Substitutions in a nanobody against YdgT

The target is the transcription modulator YdgT from Pseudocitrobacter.

Target sequence: MTVLDYLLKFRKVSSLDNLEKLYDHLNYSLSDTHELINMYRAADHRRAELVSGGRLFDIGHVPKSVWHYVQ

Starting nanobody, numbered sequentially along its chain: QVQLVESGGGLVQAGGSLRLSCAASGSTFSAIRQGWYRQAPGKQRDFLAVITIKGKTKYADSVKGRFTISRDNAKNTAYLQMNSLKVEDTAVYYCAAFFPSSSYSVYWGQGTQVTVSS

Computed backbone of the complex, before any changes:
Amino acid sequence: MTVLDYLLKFRKVSSLDNLEKLYDHLNYSLSDTHELINMYRAADHRRAELVSGGRLFDIGHVPKSVWHYVQ
Amino acid sequence: QVQLVESGGGLVQAGGSLRLSCAASGSTFSAIRQGWYRQAPGKQRDFLAVITIKGKTKYADSVKGRFTISRDNAKNTAYLQMNSLKVEDTAVYYCAAFFPSSSYSVYWGQGTQVTVSS
């Protein structure tokens, strides 16, 4: 699955708590290097969206100032 | 520009231990995730371990109980403690870091050779 494919999965949930449950499930079940990297990029992207009040960003277009709040 | 430099590789007897380090430079942000991967000749790059800025970890089944990932956020440095090394652990070991940026890309080190002799 691509980064976009994982992002669309994560966009089905609307809270950080539900995102972390879905993330934990995928993190436990995946073992392939390519899948894990894409999933991690998408999960962090979705965290950025949710901390911005649910604003959607295109991949590669999360403002640097938003990343300050994801940690 | 972000750079990752691995160190601590070398030749070790089977059953021995090594500690790898991965120092990141060129960013004022801590990496969101840091990981270790390895590649033997003719094989794909295999996932070994990852650690988040908050200290949550995941390990590949092949290294659970033998390898431990850790990080020092103040130094932007990740570590891989490798115990009970086996000949099949022989590979080039790569670190990776996930930094916050507009493109949100993964940065890779150049790799460090680990050779385990019987």
């Amino acid at each position: 699955m691509t980064v976009l494919d994982y992002l669309l999965k994560f966009r089905k949930v609307s809270s950080l708590d539900n995102l972390e449950k879905l993330y934990d499930h995928l993190n436990y079940s995946l073992s392939d290097t390519h899948e894990l990297i894409n999933m991690y990029r998408a999960a962090d992207h979705r965290r950025a969206e949710l901390v911005s009040g649910g604003r959607l960003f295109d991949i590669g277009h999360v403002p640097k100032s938003v990343w300050h709040y994801v940690q | 520009q972000v750079q990752l430099v691995e160190s601590g590789g070398g030749l070790v007897q089977a059953g021995g231990s090594l500690r790898l380090s991965c120092a990141a430079s060129g960013s004022t942000f801590s990496a969101i995730r840091q990981g270790w991967y390895r590649q033997a000749p003719g094989k794909q790059r295999d996932f070994l371990a990852v650690i988040t800025i908050k200290g949550k970890t995941k390990y590949a089944d092949s290294v659970k109980g033998r390898f431990t990932i850790s990080r020092d956020n103040a130094k932007n440095t990740a570590y891989l403690q490798m115990n009970s090394l086996k000949v099949e652990d022989t590979a080039v070991y790569y670190c990776a870091a996930f930094f916050p940026s507009s493109s949100y890309s993964v940065y890779w080190g150049q790799g460090t050779q680990v050779t385990v002799s019987s």

All structures and effects of substitutions described here come from computational prediction, and none has been measured.

What does F29Q+R33G, in CDR1, do to the starting design?

Result: The pair is expected to hurt badly. In the starting binder, Phe29 rests against target Lys64 and His68, while Arg33 forms a salt bridge with target Asp44, hydrogen bonds to Tyr23 and lies against Tyr40. The mutant cannot be placed reliably, and the blame cannot be divided between its substitutions.

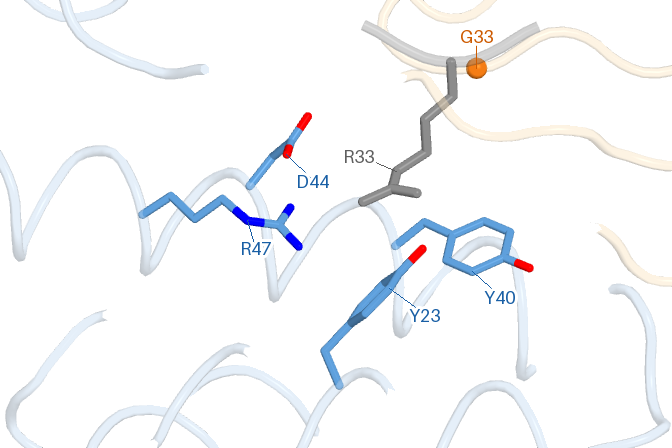
R33G, with the old side chain gray, the new residue orange, and target Tyr23, Tyr40, Asp44 and Arg47 blue. Only one of the repeated predictions is pictured each time, with dashes for its possible hydrogen bonds; some don't hold up in repeat predictions, and the text doesn't count them.

How does R33L fare on its own?

Result: It too is expected to hurt greatly, and no dependable binding arrangement emerges. Leucine offers a hydrocarbon surface but can neither pair with target Asp44 nor hydrogen bond to Tyr23, which probably explains the loss.

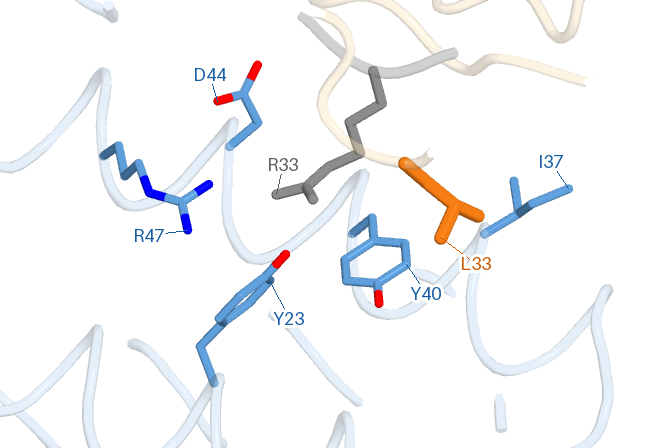
R33L among target Tyr23, Ile37, Tyr40, Asp44 and Arg47.

What happens with R33P+F98W?

Result: This mutant is expected to hurt. It removes the binder's Arg33 charge and enlarges Phe98, a CDR3 residue lying against target Ile37, Tyr40 and Arg41. Its placement is uncertain, so whether tryptophan fits there remains open.

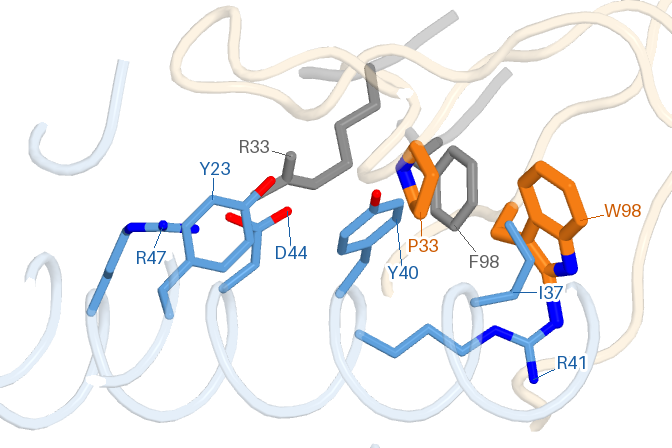
R33P+F98W with target Tyr23, Ile37, Tyr40, Arg41 and Asp44.

What is the effect of R33Y?

Result: Tyrosine is expected to hurt severely, again leaving the complex poorly defined. With both leucine and tyrosine faring badly, the site seems to favor arginine's reach and positive charge toward target Asp44, despite the like charge of target Arg47 nearby.

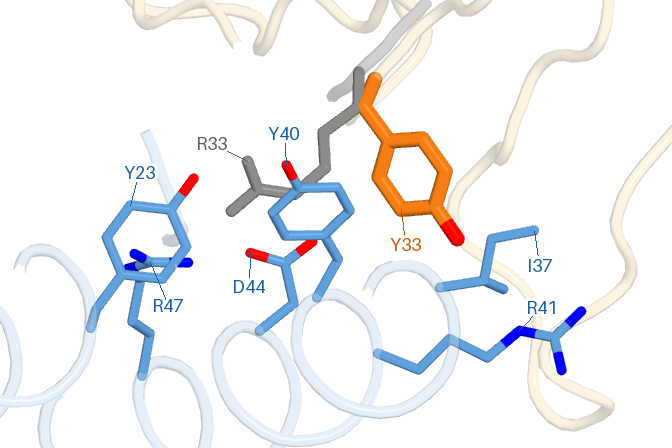
R33Y beside target Tyr23, Tyr40, Asp44 and Arg47.

What follows from P100D in CDR3?

Result: The substitution is expected to hurt. Binder Pro100 sits against target Trp67, and a charged aspartate, which is costly to shield from water, may suit that aromatic surface poorly. No reliable structure is available to confirm this.

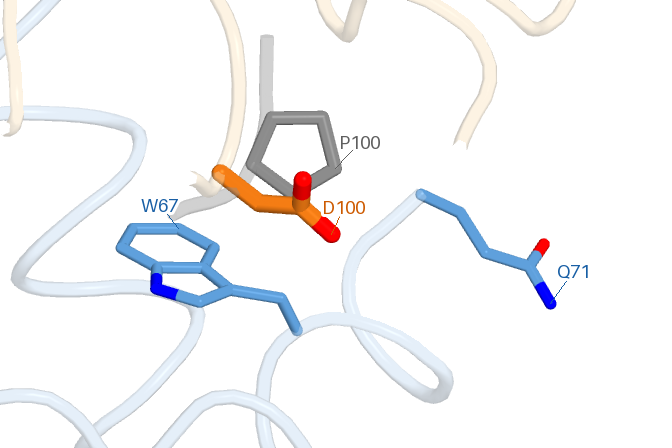
P100D near target Trp67 and Gln71.

How does the design respond to I32V+F98I?

Result: Together these are expected to hurt a great deal. Both shrink nonpolar binder side chains, Ile32 on target Trp67 and Phe98 on target Ile37, Tyr40 and Arg41. Lost packing is a plausible cause, though the mutant's position is unresolved and neither substitution is tested alone.

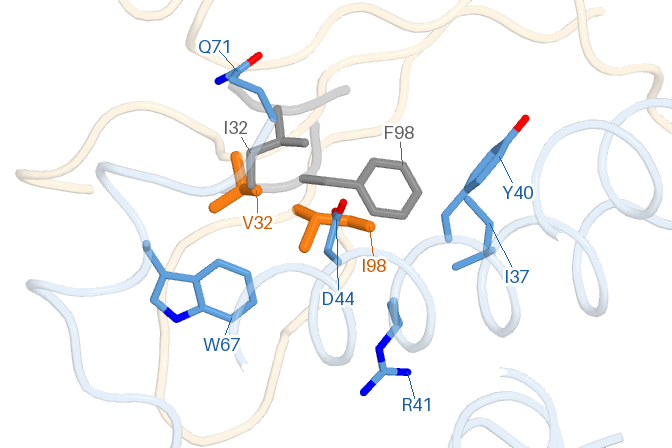
I32V+F98I with target Ile37, Tyr40, Arg41 and Trp67.

What does S101N do in CDR3?

Result: It is expected to help, and the mutant replaces the starting design as the current lead. The local contacts do not show why, since binder Ser101 makes a backbone hydrogen bond to target Trp67 and Asn101 only grazes that residue. The benefit may arise elsewhere: binder Lys56 gains a salt bridge to target Asp24, and binder Ser102 engages target Gly60 and Val62, although some CDR1 contacts fall away.

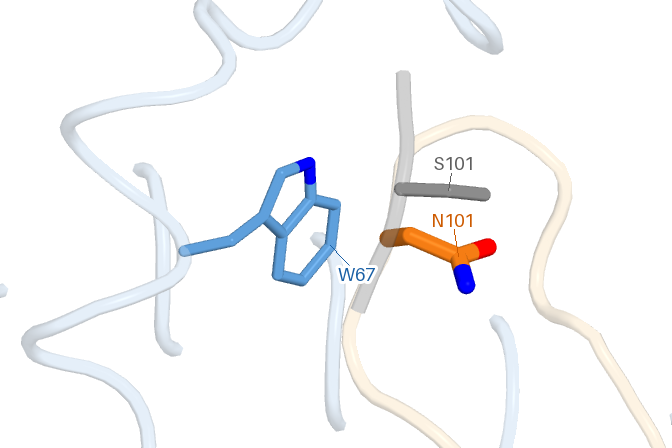
S101N next to target Trp67.

How does A31N+S102P compare with this lead?

Result: The combination is expected to hurt sharply, and its docking is uncertain. Binder Ala31 has no lasting target contact, whereas Ser102 hydrogen bonds to target Trp67 and the Val62 backbone. Proline removes the hydroxyl and restricts the loop, but the damage cannot be assigned to it alone.

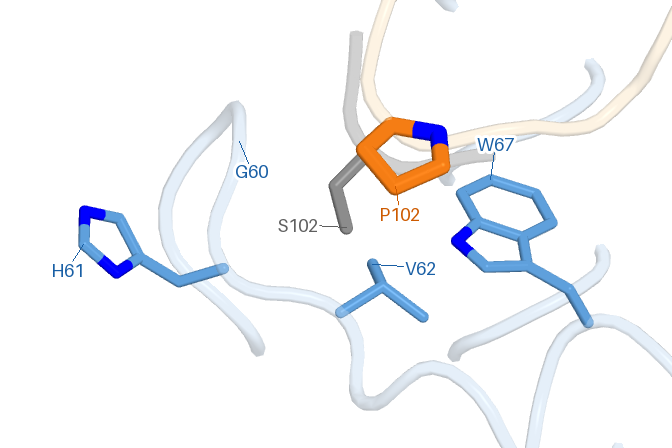
S102P beside target Gly60, His61, Val62 and Trp67.

What comes of T52E+Y104W?

Result: This pair is expected to help greatly, and both substitutions join the current lead. In CDR2, Thr52 hardly reaches target Tyr23, while the longer Glu52 lies against it and forms a hydrogen bond. In CDR3, Tyr104 hydrogen bonds to target Arg41, His45 and Gly60; Trp104 instead spreads its larger ring across target Asp44, His45, Ala48, Val62 and Val70. Either the new polar link or the altered packing could supply the gain.

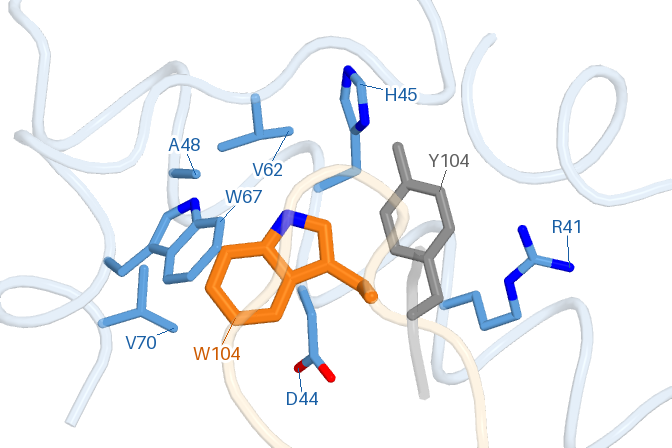
Y104W among target Arg41, Asp44, His45, Ala48, Val62 and Val70.

What does F29L+S102G change?

Result: It is expected to hurt considerably. In the current lead, Phe29 touches target Trp67, His68 and Gln71, and binder Ser102 hydrogen bonds to the target backbone from Gly60 to Val62. Leu29 holds no stable contact, and Gly102 merely brushes target Trp67. Losing the ring and loosening CDR3 may both contribute.

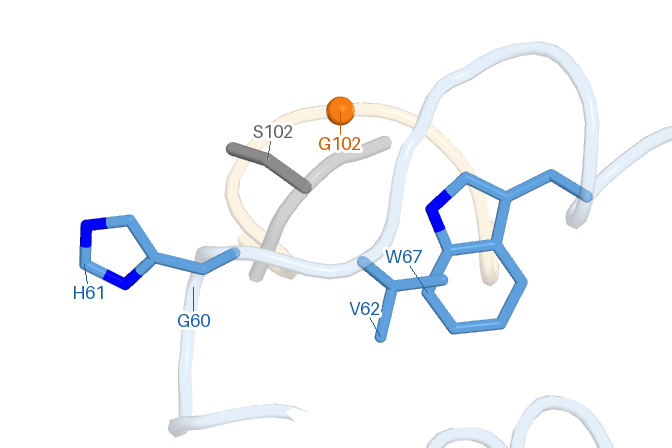
S102G with target Gly60, His61, Val62 and Trp67.

How does I32R, in CDR1, turn out?

Result: Arginine here is expected to hurt. Where Ile32 simply leans on target Asp44, Arg32 forms a salt bridge with it and hydrogen bonds to the target's Val70 backbone. However, it also approaches target Arg47, and binder Trp104 loses touch with target Ala48. Repulsion and disturbed packing may outweigh the added bonds.

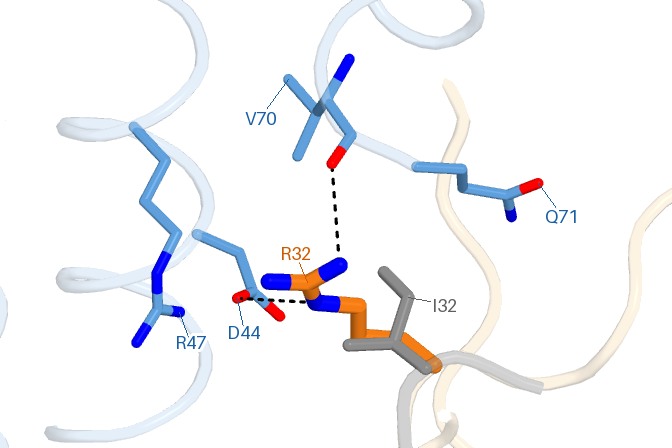
I32R near target Asp44, Arg47, Val70 and Gln71.

What is the outcome of F29L+K58R?

Result: These substitutions are expected to hurt heavily. Lys58 in CDR2 hydrogen bonds to the backbone of target Asn27 and Leu30 and rests on Leu36. Arg58 trades this for contact with target Tyr23 and a salt bridge to Asp24, and the binder shifts position. Leu29 again loses the phenylalanine's contacts, so the arginine need not be solely responsible.

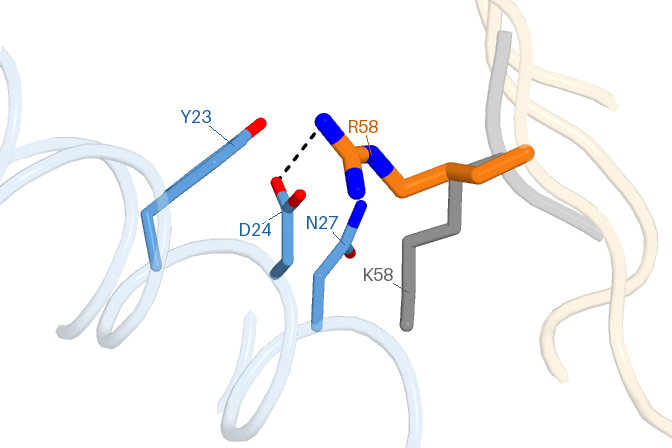
K58R with target Tyr23, Asp24 and Asn27, the old binder overlaid on the new pose.

What about E52T+S103G?

Result: The mutant is expected to hurt substantially. Restoring binder Thr52 removes the hydrogen bond and packing with target Tyr23, while Gly103 in CDR3 loses the backbone hydrogen bond that Ser103 makes to target Arg41. This fits a useful role for Glu52, though glycine's flexibility could also be at fault.

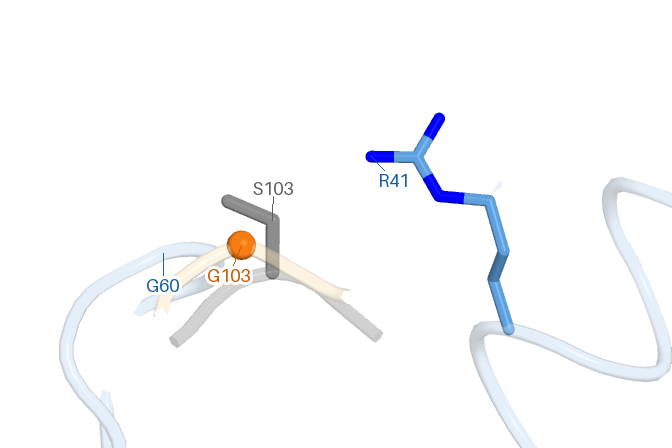
S103G beside target Arg41 and Gly60.

How does R33K+K56D perform?

Result: It is expected to hurt by a wide margin. Binder Lys33 keeps the salt bridge to target Asp44 but lacks arginine's hydrogen bond to Tyr23. In CDR2, Asp56 reverses the charge of Lys56 and loses its salt bridge to target Asp24. Either loss could matter.

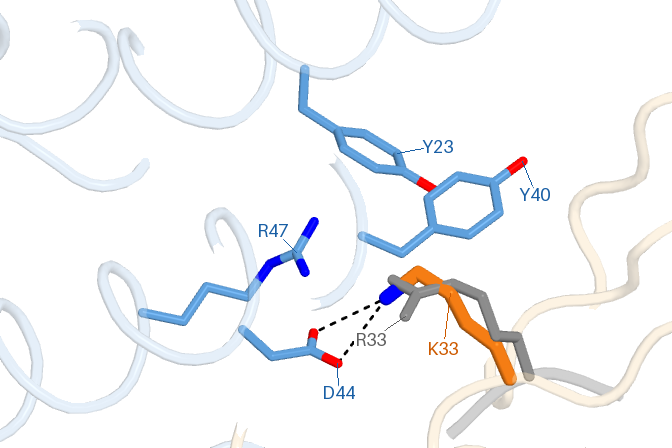
R33K among target Tyr23, Tyr40, Asp44 and Arg47.

What happens with I32F+S105T?

Result: This pair is expected to hurt markedly. Local contacts explain little: binder Phe32 meets target Asp44 as isoleucine does, and Thr105 gives up only a faint touch on target Arg41. The cost may be indirect, since binder Phe29 and Ser30 both let go of target Gln71.

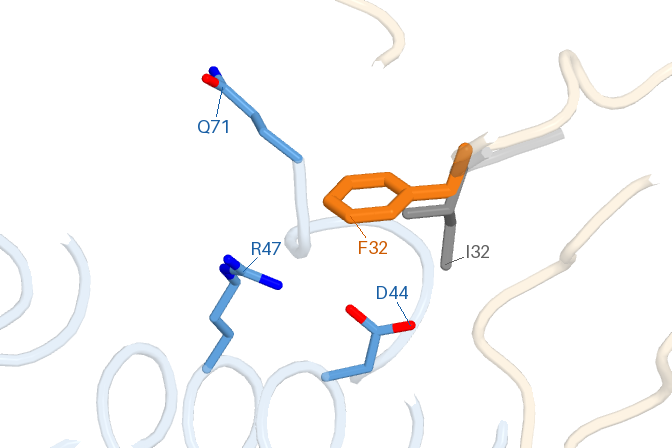
I32F with target Asp44, Arg47 and Gln71.

What does N101D+S102P do to the current lead?

Result: It is expected to make little difference, and the lead stays unchanged. Binder Asp101 lies against target Trp67 as Asn101 does in this lead. Pro102 preserves the backbone hydrogen bonds with target His61 and Val62, and replaces serine's bond to Gly60 with packing on Gly60 and Trp67. Proline thus appears tolerable here, so the earlier A31N+S102P loss may reflect Asn31 or the different surrounding sequence.

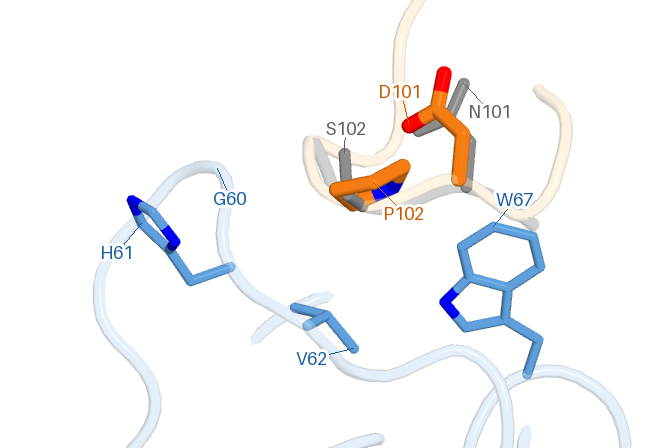
N101D+S102P near target Gly60, His61, Val62 and Trp67.

How does P100L+S102P fare?

Result: The pair is expected to help and is carried into the current lead. Binder Pro100 touches only target Trp67, whereas Leu100 reaches Asp44, Trp67 and Val70 and adds a backbone hydrogen bond to Trp67. Binder Pro102 leaves the target's Gly60 to Val62 stretch for Lys64, binder Trp104 gains a hydrogen bond to target Asp44, and binder Phe29 disengages. Leucine's broader packing is a plausible source of the gain, but it is not tested alone.

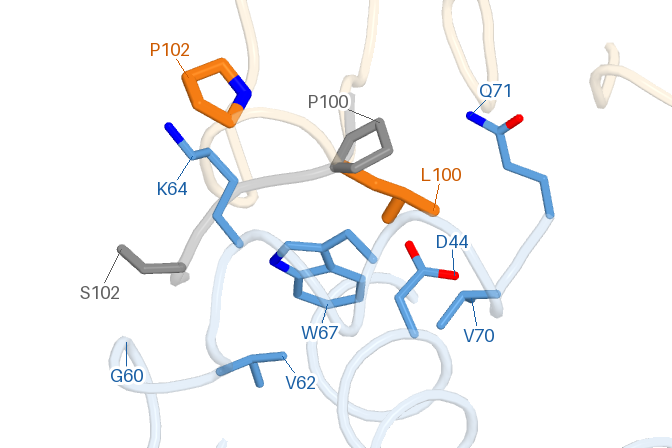
P100L+S102P with target Asp44, Lys64, Trp67 and Val70.

What is the effect of F29R+L100F?

Result: Together they are expected to hurt strongly. Binder Arg29 gains a hydrogen bond to the backbone of target Trp67 where Phe29 has no steady partner, but Phe100 retains only the Trp67 packing from leucine's contacts. Binder Trp104 also loses its hydrogen bond to target Asp44. The rigid ring may fit less well than leucine, although the added charge could share the blame.

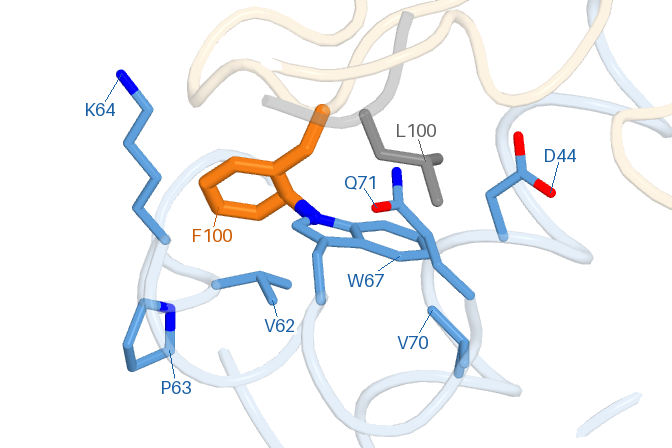
L100F among target Asp44, Lys64, Trp67 and Val70.

The best design overall carries T52E+P100L+S101N+S102P+Y104W. Its interface is confidently modelled, and the combined substitutions are expected to help greatly relative to the start.

Final sequence: QVQLVESGGGLVQAGGSLRLSCAASGSTFSAIRQGWYRQAPGKQRDFLAVIEIKGKTKYADSVKGRFTISRDNAKNTAYLQMNSLKVEDTAVYYCAAFFLNPSWSVYWGQGTQVTVSS

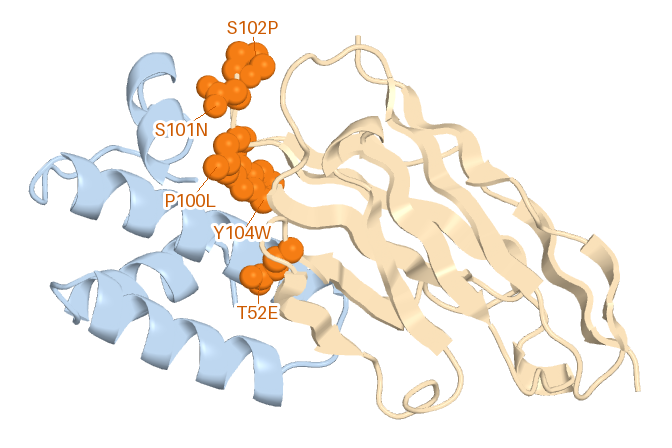
The final complex, with the target pale blue, the binder pale orange and side chains that differ from the start as orange spheres.

Against YdgT, the predictions favor precisely placed polar side chains. Arginine at binder position 33, paired with target Asp44, has the most direct support. The favored design also places Glu52 against target Tyr23, Lys56 opposite target Asp24, and Lys58 at the backbone of target Asn27 and Leu30.

In CDR3, they favor large nonpolar side chains: Phe98 on target Ile37 and Tyr40, Leu100 on target Asp44, Trp67 and Val70, and Trp104 across target Tyr40, Arg41, Asp44 and Trp67. Asparagine is preferred to serine at binder position 101, and proline is acceptable at 102 in some sequences. Framework residues Tyr37, Arg45, Phe47 and Trp108, never varied here, cover target Thr33, Leu36 and Ile37.

The predictions argue against uncharged residues at binder position 33, aspartate at 100 and arginine at 32. On the weaker evidence of paired substitutions, they also discourage glycine at 102 or 103, a negative charge at 56 and phenylalanine at 100. An added salt bridge or hydrogen bond does not ensure better predicted binding when existing contacts are lost along with it.